# Fitting a nanobody to a bacterial GFA family protein

A histidine in a surface loop, offering both a ring to pack against and a backbone for hydrogen bonds, marks this site on the target, a bacterial GFA family protein. The binder is a nanobody. All structures and binding effects here are computed predictions, with no experimental measurement behind them.

Target sequence: MSAERVYRGGCHCGRIVFEAQGVLDRVYVCNCSICSKKGYVHWLVPAHAFRLLTPIADVATYCFNTGEAKHHFCRVCGTAPFHMPRGWPGYVDVNVRCLEGVDRGQFTVEYFDGRHWEASIESFAARRREAAN

Starting nanobody: QVQLQESGGGLVQPGGSLRLSCAASGFIDDNYRMSWVRQAPGEGREWVSSIWAAFDLTYYADSVKGRFTIARDNVKNTLYLLMDSLKSDDTAVYYCARELLLNNYDSWGQGTQVTVSS

Modelled complex:
């Protein structure tokens, strides 16, 4: 189905550009307050498989929830192309909507109950580790 | 494009400490992850620790977590590895490297020997 590939992505205005390498076939959506407002489609990529190609100065950060939740966005156009998720240390959470060359029908969408984060996270993380080939 | 030079290695007893340094000859953008990788005699290279300064993130292999600390001094353009509670298993040549993608390194140094023995 999907093969391992290097994907290019970024914000609307072009000030943020990144690359991420992996198999884009399992993504998730989250019902928590910020994710639902952003319409974010999550793809978890190990940090070593992600590279920011443009200056960090163009990336703004919104911190909330005791400072552990850090959401990155373009300081100019507001697009949120990636962030560093609190539930998956060592990963970058890539917004699939910000990737180039992606057929939106090519992947399986999983649902994560972020409104009940503490109750949901261990079960979800375990399923993802076991599903990783 | 960037030249890296490790220093600070040596002979220590188990339980001892060392601080390794990695001087860079060129600008290293905070977007690059900088890493320490080690190679024991007769073994492959083993990733030890990385720092991603742009996001204030540090990473450690399970074998060194809680004992080693990675840091970067942007003013001196220097990467450090503070090694505490050293064990004989930590004996290796330690390299610093600039990570490109998927643990591909586009620059790295010649290494510094760390030997832990009584």
């Amino acid at each position: 189905m999907s093969a391992e590939r290097v994907y290019r992505g970024g914000c609307h205005c072009g000030r943020i550009v990144f690359e991420a390498q992996g198999v884009l076939d399992r993504v998730y959506v989250c019902n928590c307050s910020i994710c639902s407002k952003k319409g974010y489609v999550h793809w978890l990529v190990p940090a070593h498989a992600f590279r920011l190609l443009t200056p960090i100065a163009d990336v703004a950060t919104y911190c909330f929830n005791t400072g552990e939740a850090k959401h990155h966005f373009c300081r100019v156009c507001g697009t949120a192309p990636f962030h560093m998720p609190r539930g998956w240390p060592g990963y970058v959470d890539v917004n699939v909507r910000c990737l180039e060359g992606v057929d939106r029908g090519q992947f399986t969408v999983e649902y994560f109950d972020g409104r009940h984060w503490e109750a949901s996270i261990e079960s979800f993380a375990a399923r993802r580790r076991e599903a990783a080939n | 494009q960037v030249q890296l030079q490790e220093s600070g290695g040596g002979l220590v007893q188990p339980g001892g400490s060392l601080r390794l340094s990695c001087a860079a000859s060129g600008f290293i953008d905070d977007n690059y992850r900088m890493s320490w990788v080690r190679q024991a005699p007769g073994e492959g290279r083993e990733w030890v620790s990385s720092i991603w300064a742009a996001f204030d993130l540090t990473y450690y292999a399970d074998s060194v977590k809680g004992r080693f600390t990675i840091a970067r001094d942007n003013v001196k353009n220097t990467l450090y590895l503070l090694m505490d509670s050293l064990k004989s298993d930590d004996t290796a040549v330690y390299y610093c490297a600039r990570e490109l993608l998927l643990n591909n390194y586009d620059s790295w140094g010649q290494g510094t020997q760390v030997t832990v023995s009584s």

Numbering runs sequentially along each chain and follows no antibody scheme. Initially, the binder's CDR1 loop hydrogen-bonds to the target backbone through Asn31 and Arg33. In CDR2, Trp52 and Phe55 cover a largely hydrophobic target patch that includes Phe50, Ile56, Phe82 and Met84. CDR3 lies beside the target's loop histidine, His48. Each design is made from and compared with the best so far, called the reference.

## Glu99Gln

What happens when CDR3's Glu99 becomes a neutral glutamine? The design scores below the reference. Glu99 only grazes the target's His48, and the mutant has no reliable modelled pose, so contacts leave the drop unexplained.

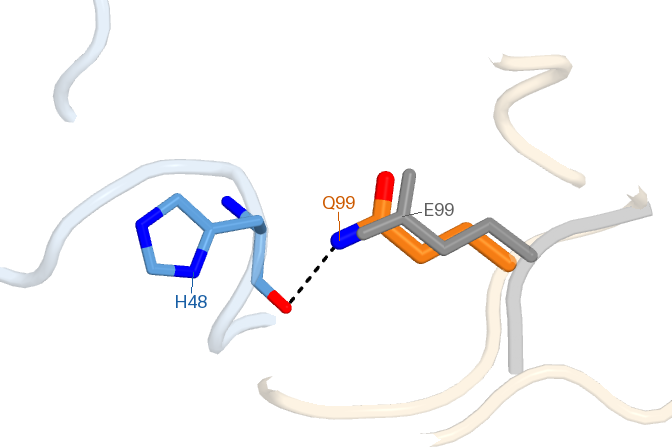
Glu99Gln beside the target's His48, with the old side chain gray, the new one orange and the target blue. The close-ups each come from a single predicted structure, whose polar contacts are dashed; the text goes by what most predictions agree on, which may be fewer bonds.

## Leu100Ile

Does it matter if Leu100 in CDR3 becomes its isomer, isoleucine? It does: this design scores below the reference. Leucine just brushes the target's Arg51, and the mutant cannot be placed with confidence. Branching nearer the backbone may disturb the loop.

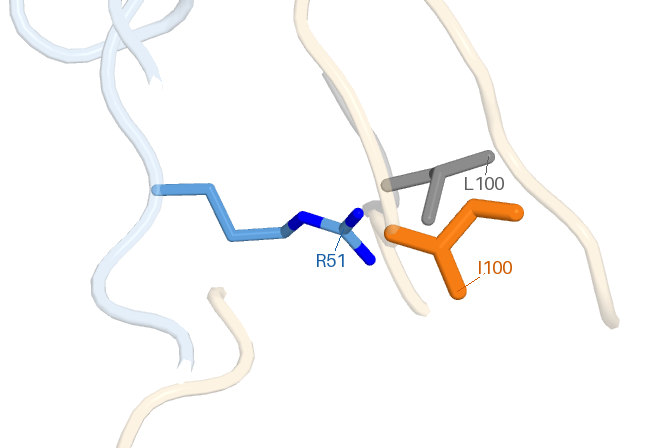
Leu100Ile, laid onto the earlier design's pose, near the target's Arg51.

## Leu102Lys

How does lysine fare in place of CDR3's Leu102? It scores above the reference and is carried forward. Like leucine, it rests against the target's Gln21 and Ala49 and shares a backbone hydrogen bond with His48. It also packs against His48 and forms a salt bridge with the target's Glu4, a likely source of the gain. Elsewhere, the binder's Arg33 gains a bond to the His48 backbone, and its Leu101 meets the target's Arg51.

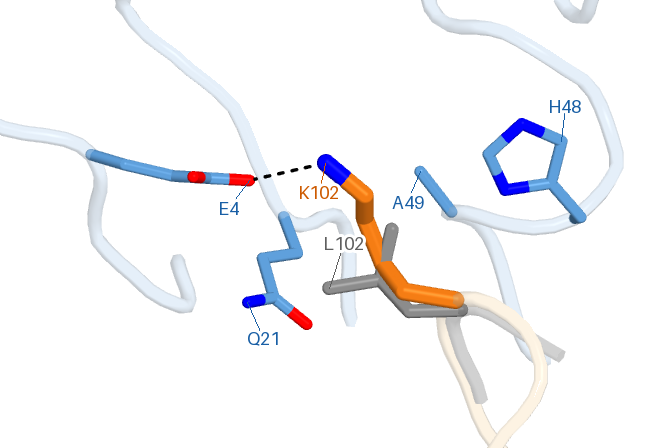
Leu102Lys among the target's Glu4, Gln21, His48 and Ala49.

## Ala53Arg

What does arginine do in place of CDR2's Ala53? The result scores below the reference. Alanine has no consistent target contact, and the mutant's placement is uncertain. A bulky, charged residue may unsettle the loop that presents Trp52 and Phe55.

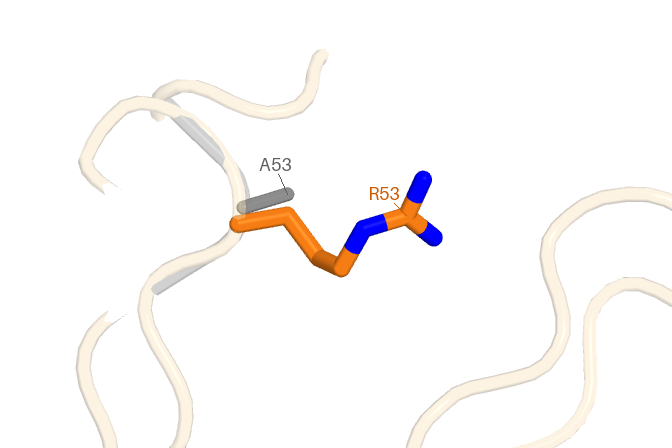
Ala53Arg, with no target residue close enough to be drawn.

## Tyr59His

Can histidine stand in for Tyr59 in CDR2? The design scores far below the reference. Tyrosine lies against the target's Ala47 and Gly90, whereas histidine yields no dependable pose. Such small target residues leave room for a broad ring, which the smaller, more polar histidine may fill poorly.

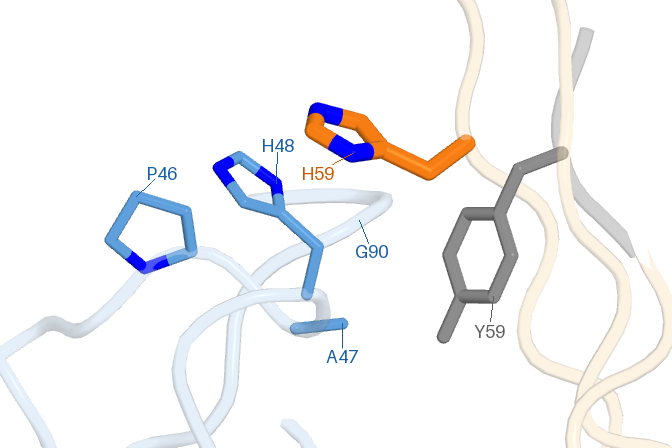
Tyr59His with the target's Pro46, Ala47, His48 and Gly90.

## Arg33Val

What follows from exchanging CDR1's Arg33 for valine? This mutant scores far below the reference. Arginine hydrogen-bonds to the target backbone at Ala47, His48 and Phe50, and leans on His48. Valine's short side chain cannot donate these bonds, which may be why no clear pose emerges.

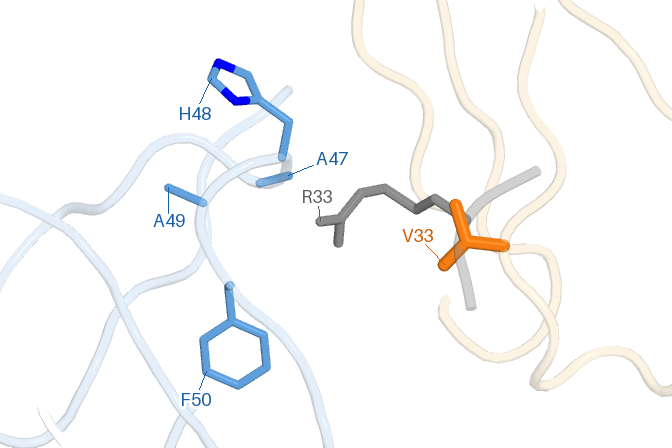
Arg33Val beside the target's Ala47, His48, Ala49 and Phe50.

## Asn31Ile, Arg33Tyr and Phe55Ile

How do Asn31Ile and Arg33Tyr in CDR1 combine with Phe55Ile in CDR2? Together they score far below the reference. In the reference, Asn31 touches the target's Leu52 and bonds to its Thr54 backbone, Arg33 makes its backbone bonds, and Phe55 sits against the target's Ile56, His72, Phe82 and Met84. The mutant has no trustworthy pose, and the loss cannot be assigned to any one mutation.

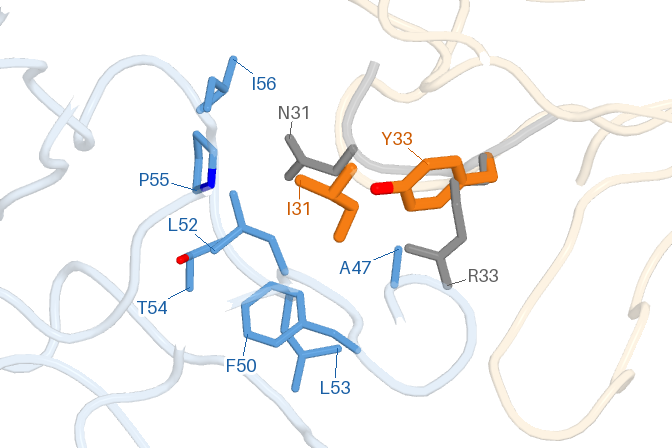
Arg33Tyr and Asn31Ile, laid onto the earlier design's pose, near the target's Ala47, Phe50, Leu52, Thr54 and Ile56.

## Arg33Pro

What about proline in place of the binder's Arg33? It scores below the reference. Proline has no donor to replace arginine's bonds to the target backbone, and its ring may also constrain CDR1. The modelled placement is too uncertain to show new contacts.

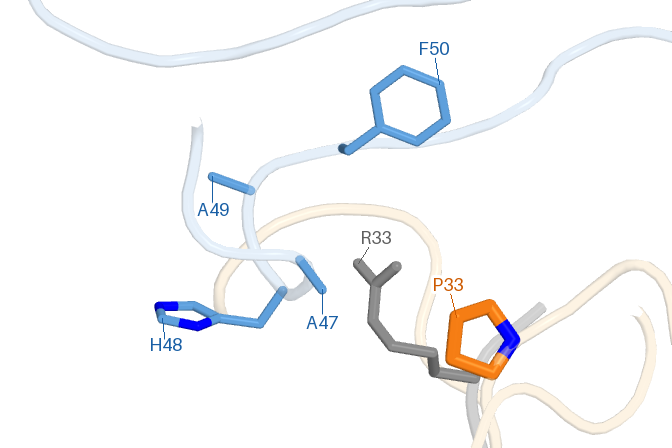
Arg33Pro with the target's Ala47, His48, Ala49 and Phe50.

## Glu99Gln with Lys102 present

How does Glu99Gln behave now that the binder carries Lys102? It scores about level with the reference and is not kept. Glutamine turns a glancing touch on the target's His48 into packing, while Lys102 loses contact with the target's Gln21, so the changes may offset each other. The same mutation can fare differently in different backgrounds.

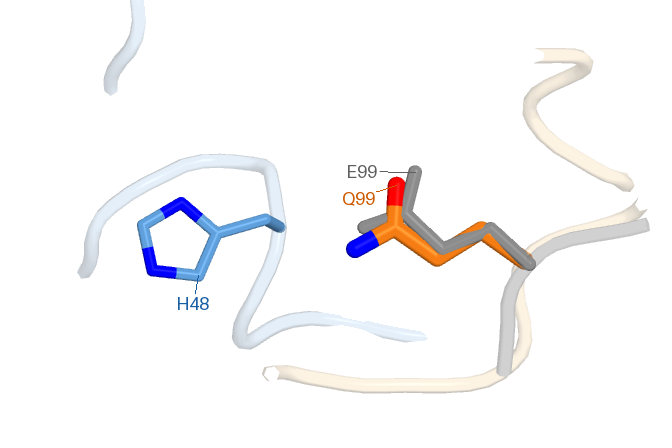
Glu99Gln next to the target's His48.

## Arg33Lys, Glu99Gln and Lys102Arg

What if Arg33Lys in CDR1 joins Glu99Gln and Lys102Arg in CDR3? The combination scores far above the reference, and all three mutations are carried forward.

Lys33 packs against the target's Ala47 and His48, keeping only the Phe50 bond among arginine's backbone links. Gln99 also rests on His48. Arg102 preserves the salt bridge to the target's Glu4 and the backbone pairing with His48, while a backbone hydrogen bond replaces packing at Gln21. Elsewhere, the binder's Leu101 reaches the target's Val6, while Asn31 and Trp52 lose their links to the target's Thr54 and Val92, respectively.

Since Glu99Gln alone makes little difference, the gain probably involves one or both of the other mutations, but their shares cannot be separated.

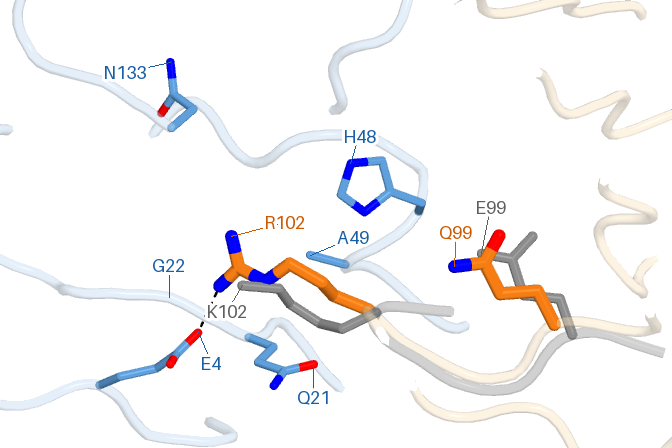
Lys102Arg and Glu99Gln with target residues including Glu4, Gln21, His48 and Ala49.

## Leu100Glu

How does a negative charge suit CDR3's position 100? Leu100Glu scores below the reference. Leucine by now packs against the target's Arg51, and glutamate forms a salt bridge with it instead. The charge pair may not repay the lost packing and the cost of shedding water.

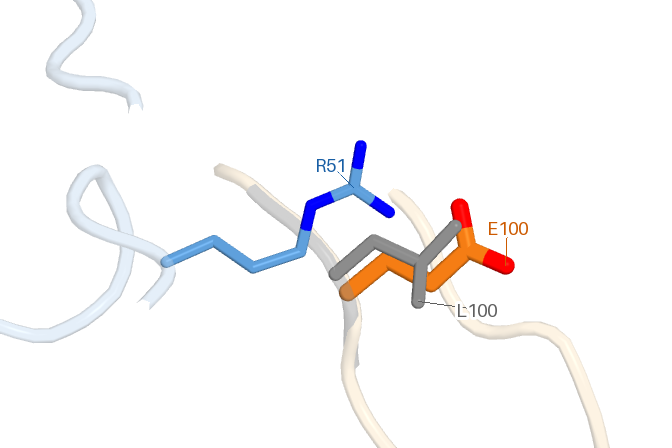
Leu100Glu beside the target's Arg51.

## Asn31Asp, Leu57Lys and Leu101Tyr

What comes of mutating all three CDRs with Asn31Asp, Leu57Lys and Leu101Tyr? The design scores far below the reference. Beforehand, Asn31 touches the target's Leu52 and bonds to its backbone, Leu57 covers the target's Met84, and Leu101 nestles among the target's Val6, Ala49, Phe50 and Arg51. Afterwards, no pose is convincing. Charges beside nonpolar residues or an oversized ring could be responsible, but no mutation is tested alone.

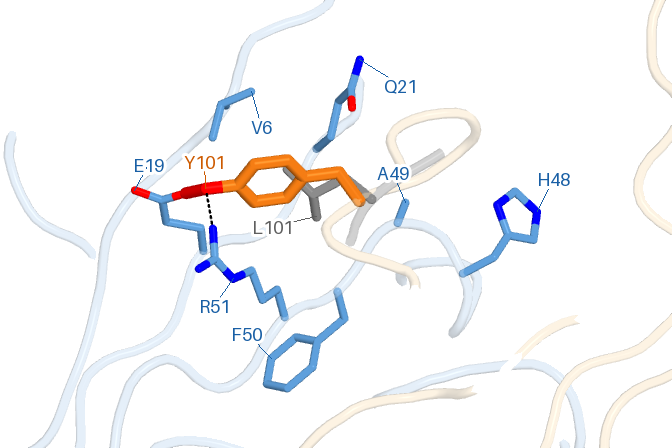
Leu101Tyr with target residues including Val6, Ala49, Phe50 and Arg51.

## Asn31Ile

What does Asn31Ile in CDR1 do by itself? It scores above the reference and is kept. Isoleucine gives up the hydrogen bond to the target's Leu52 backbone, but still packs against that residue and adds Ile56, suggesting that a nonpolar side chain suits this spot. The binder's Lys33 and Arg102 gain hydrogen bonds to the target's Ala47 backbone and His48, respectively, and its Trp52 regains the target's Val92. A mutation from a poorly scoring combination can thus be useful in another setting.

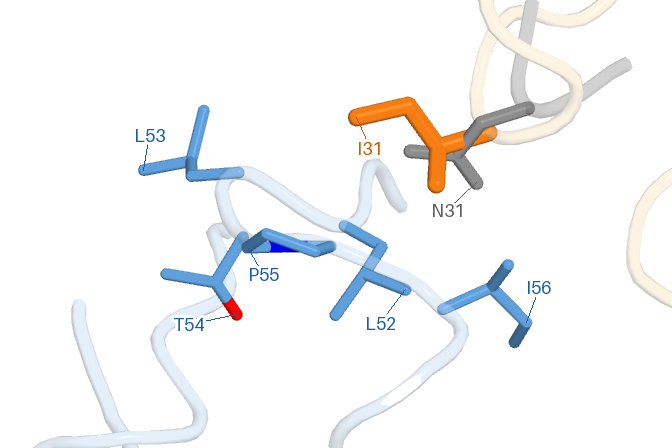
Asn31Ile along the target's stretch from Leu52 to Ile56.

## Phe55Leu

Can leucine take over from Phe55 in CDR2? The mutant scores far below the reference. Phenylalanine spans the target's Leu52, Ile56, His72, Phe82 and Met84, whereas leucine reaches only Ile56 and Met84. The binder's Ile31, Lys33 and Trp52 also lose contacts, although its Tyr59 picks up the target's His48. The ring seems to help seat the wider interface.

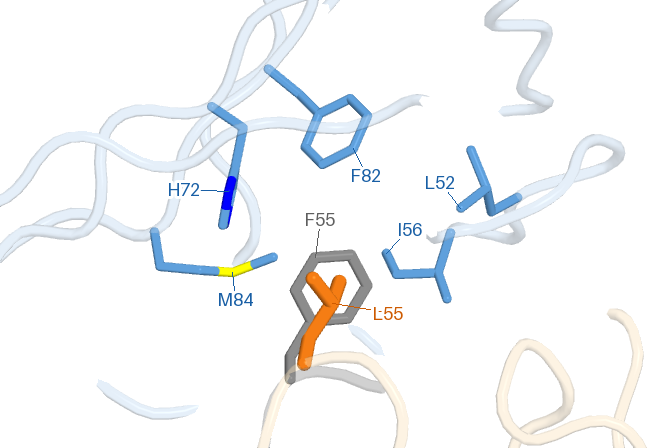
Phe55Leu among the target's Leu52, Ile56, His72, Phe82 and Met84.

## Phe55Ile

How does isoleucine alone compare with the binder's Phe55? It too scores far below the reference. Of the ring's target partners, only Met84 remains. The binder's Trp52 loses the target's Met84 and Val92, and Lys33 loses its bond to the target's Ala47, though Leu57 gains the target's Gly90. Hydrophobicity without the ring's size and flat shape appears insufficient.

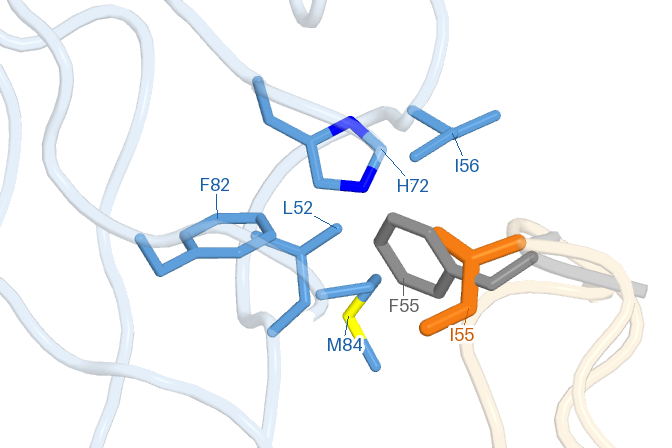
Phe55Ile with the target's Leu52, Ile56, His72, Phe82 and Met84.

## What this target wants from a binder

The best design carries Asn31Ile, Arg33Lys, Glu99Gln and Leu102Arg. It scores far above the start, and its interface is predicted with moderate confidence.

Final nanobody: QVQLQESGGGLVQPGGSLRLSCAASGFIDDIYKMSWVRQAPGEGREWVSSIWAAFDLTYYADSVKGRFTIARDNVKNTLYLLMDSLKSDDTAVYYCARQLLRNNYDSWGQGTQVTVSS

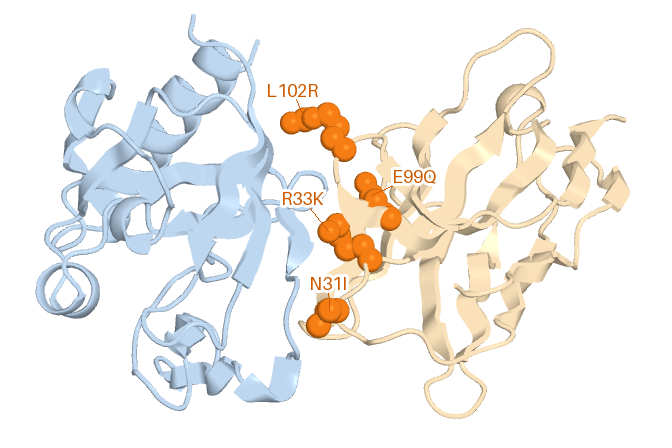
The whole final complex, with the target pale blue, the binder pale orange and side chains that differ from the start as orange spheres.

In CDR2, the predictions favor aromatic rings: Phe55 on the target's hydrophobic patch and Tyr59 against its Ala47 and Gly90. The binder's Trp52 also packs broadly, though it is never varied. Nonpolar side chains are favored at binder position 31, beside the target's Leu52 and Ile56, and at position 100, where leucine meets the target's Arg51.

The predictions also favor long, positively charged side chains at binder position 33, to bond with the target backbone around His48, and at 102, to pair with the target's Glu4. Glutamine at 99 is compatible with these, with no benefit shown on its own.

For predicted binding, avoid smaller replacements for the binder's Phe55 and Tyr59, valine or proline at 33, arginine at 53, and isoleucine or glutamate at 100, even though that glutamate forms a salt bridge.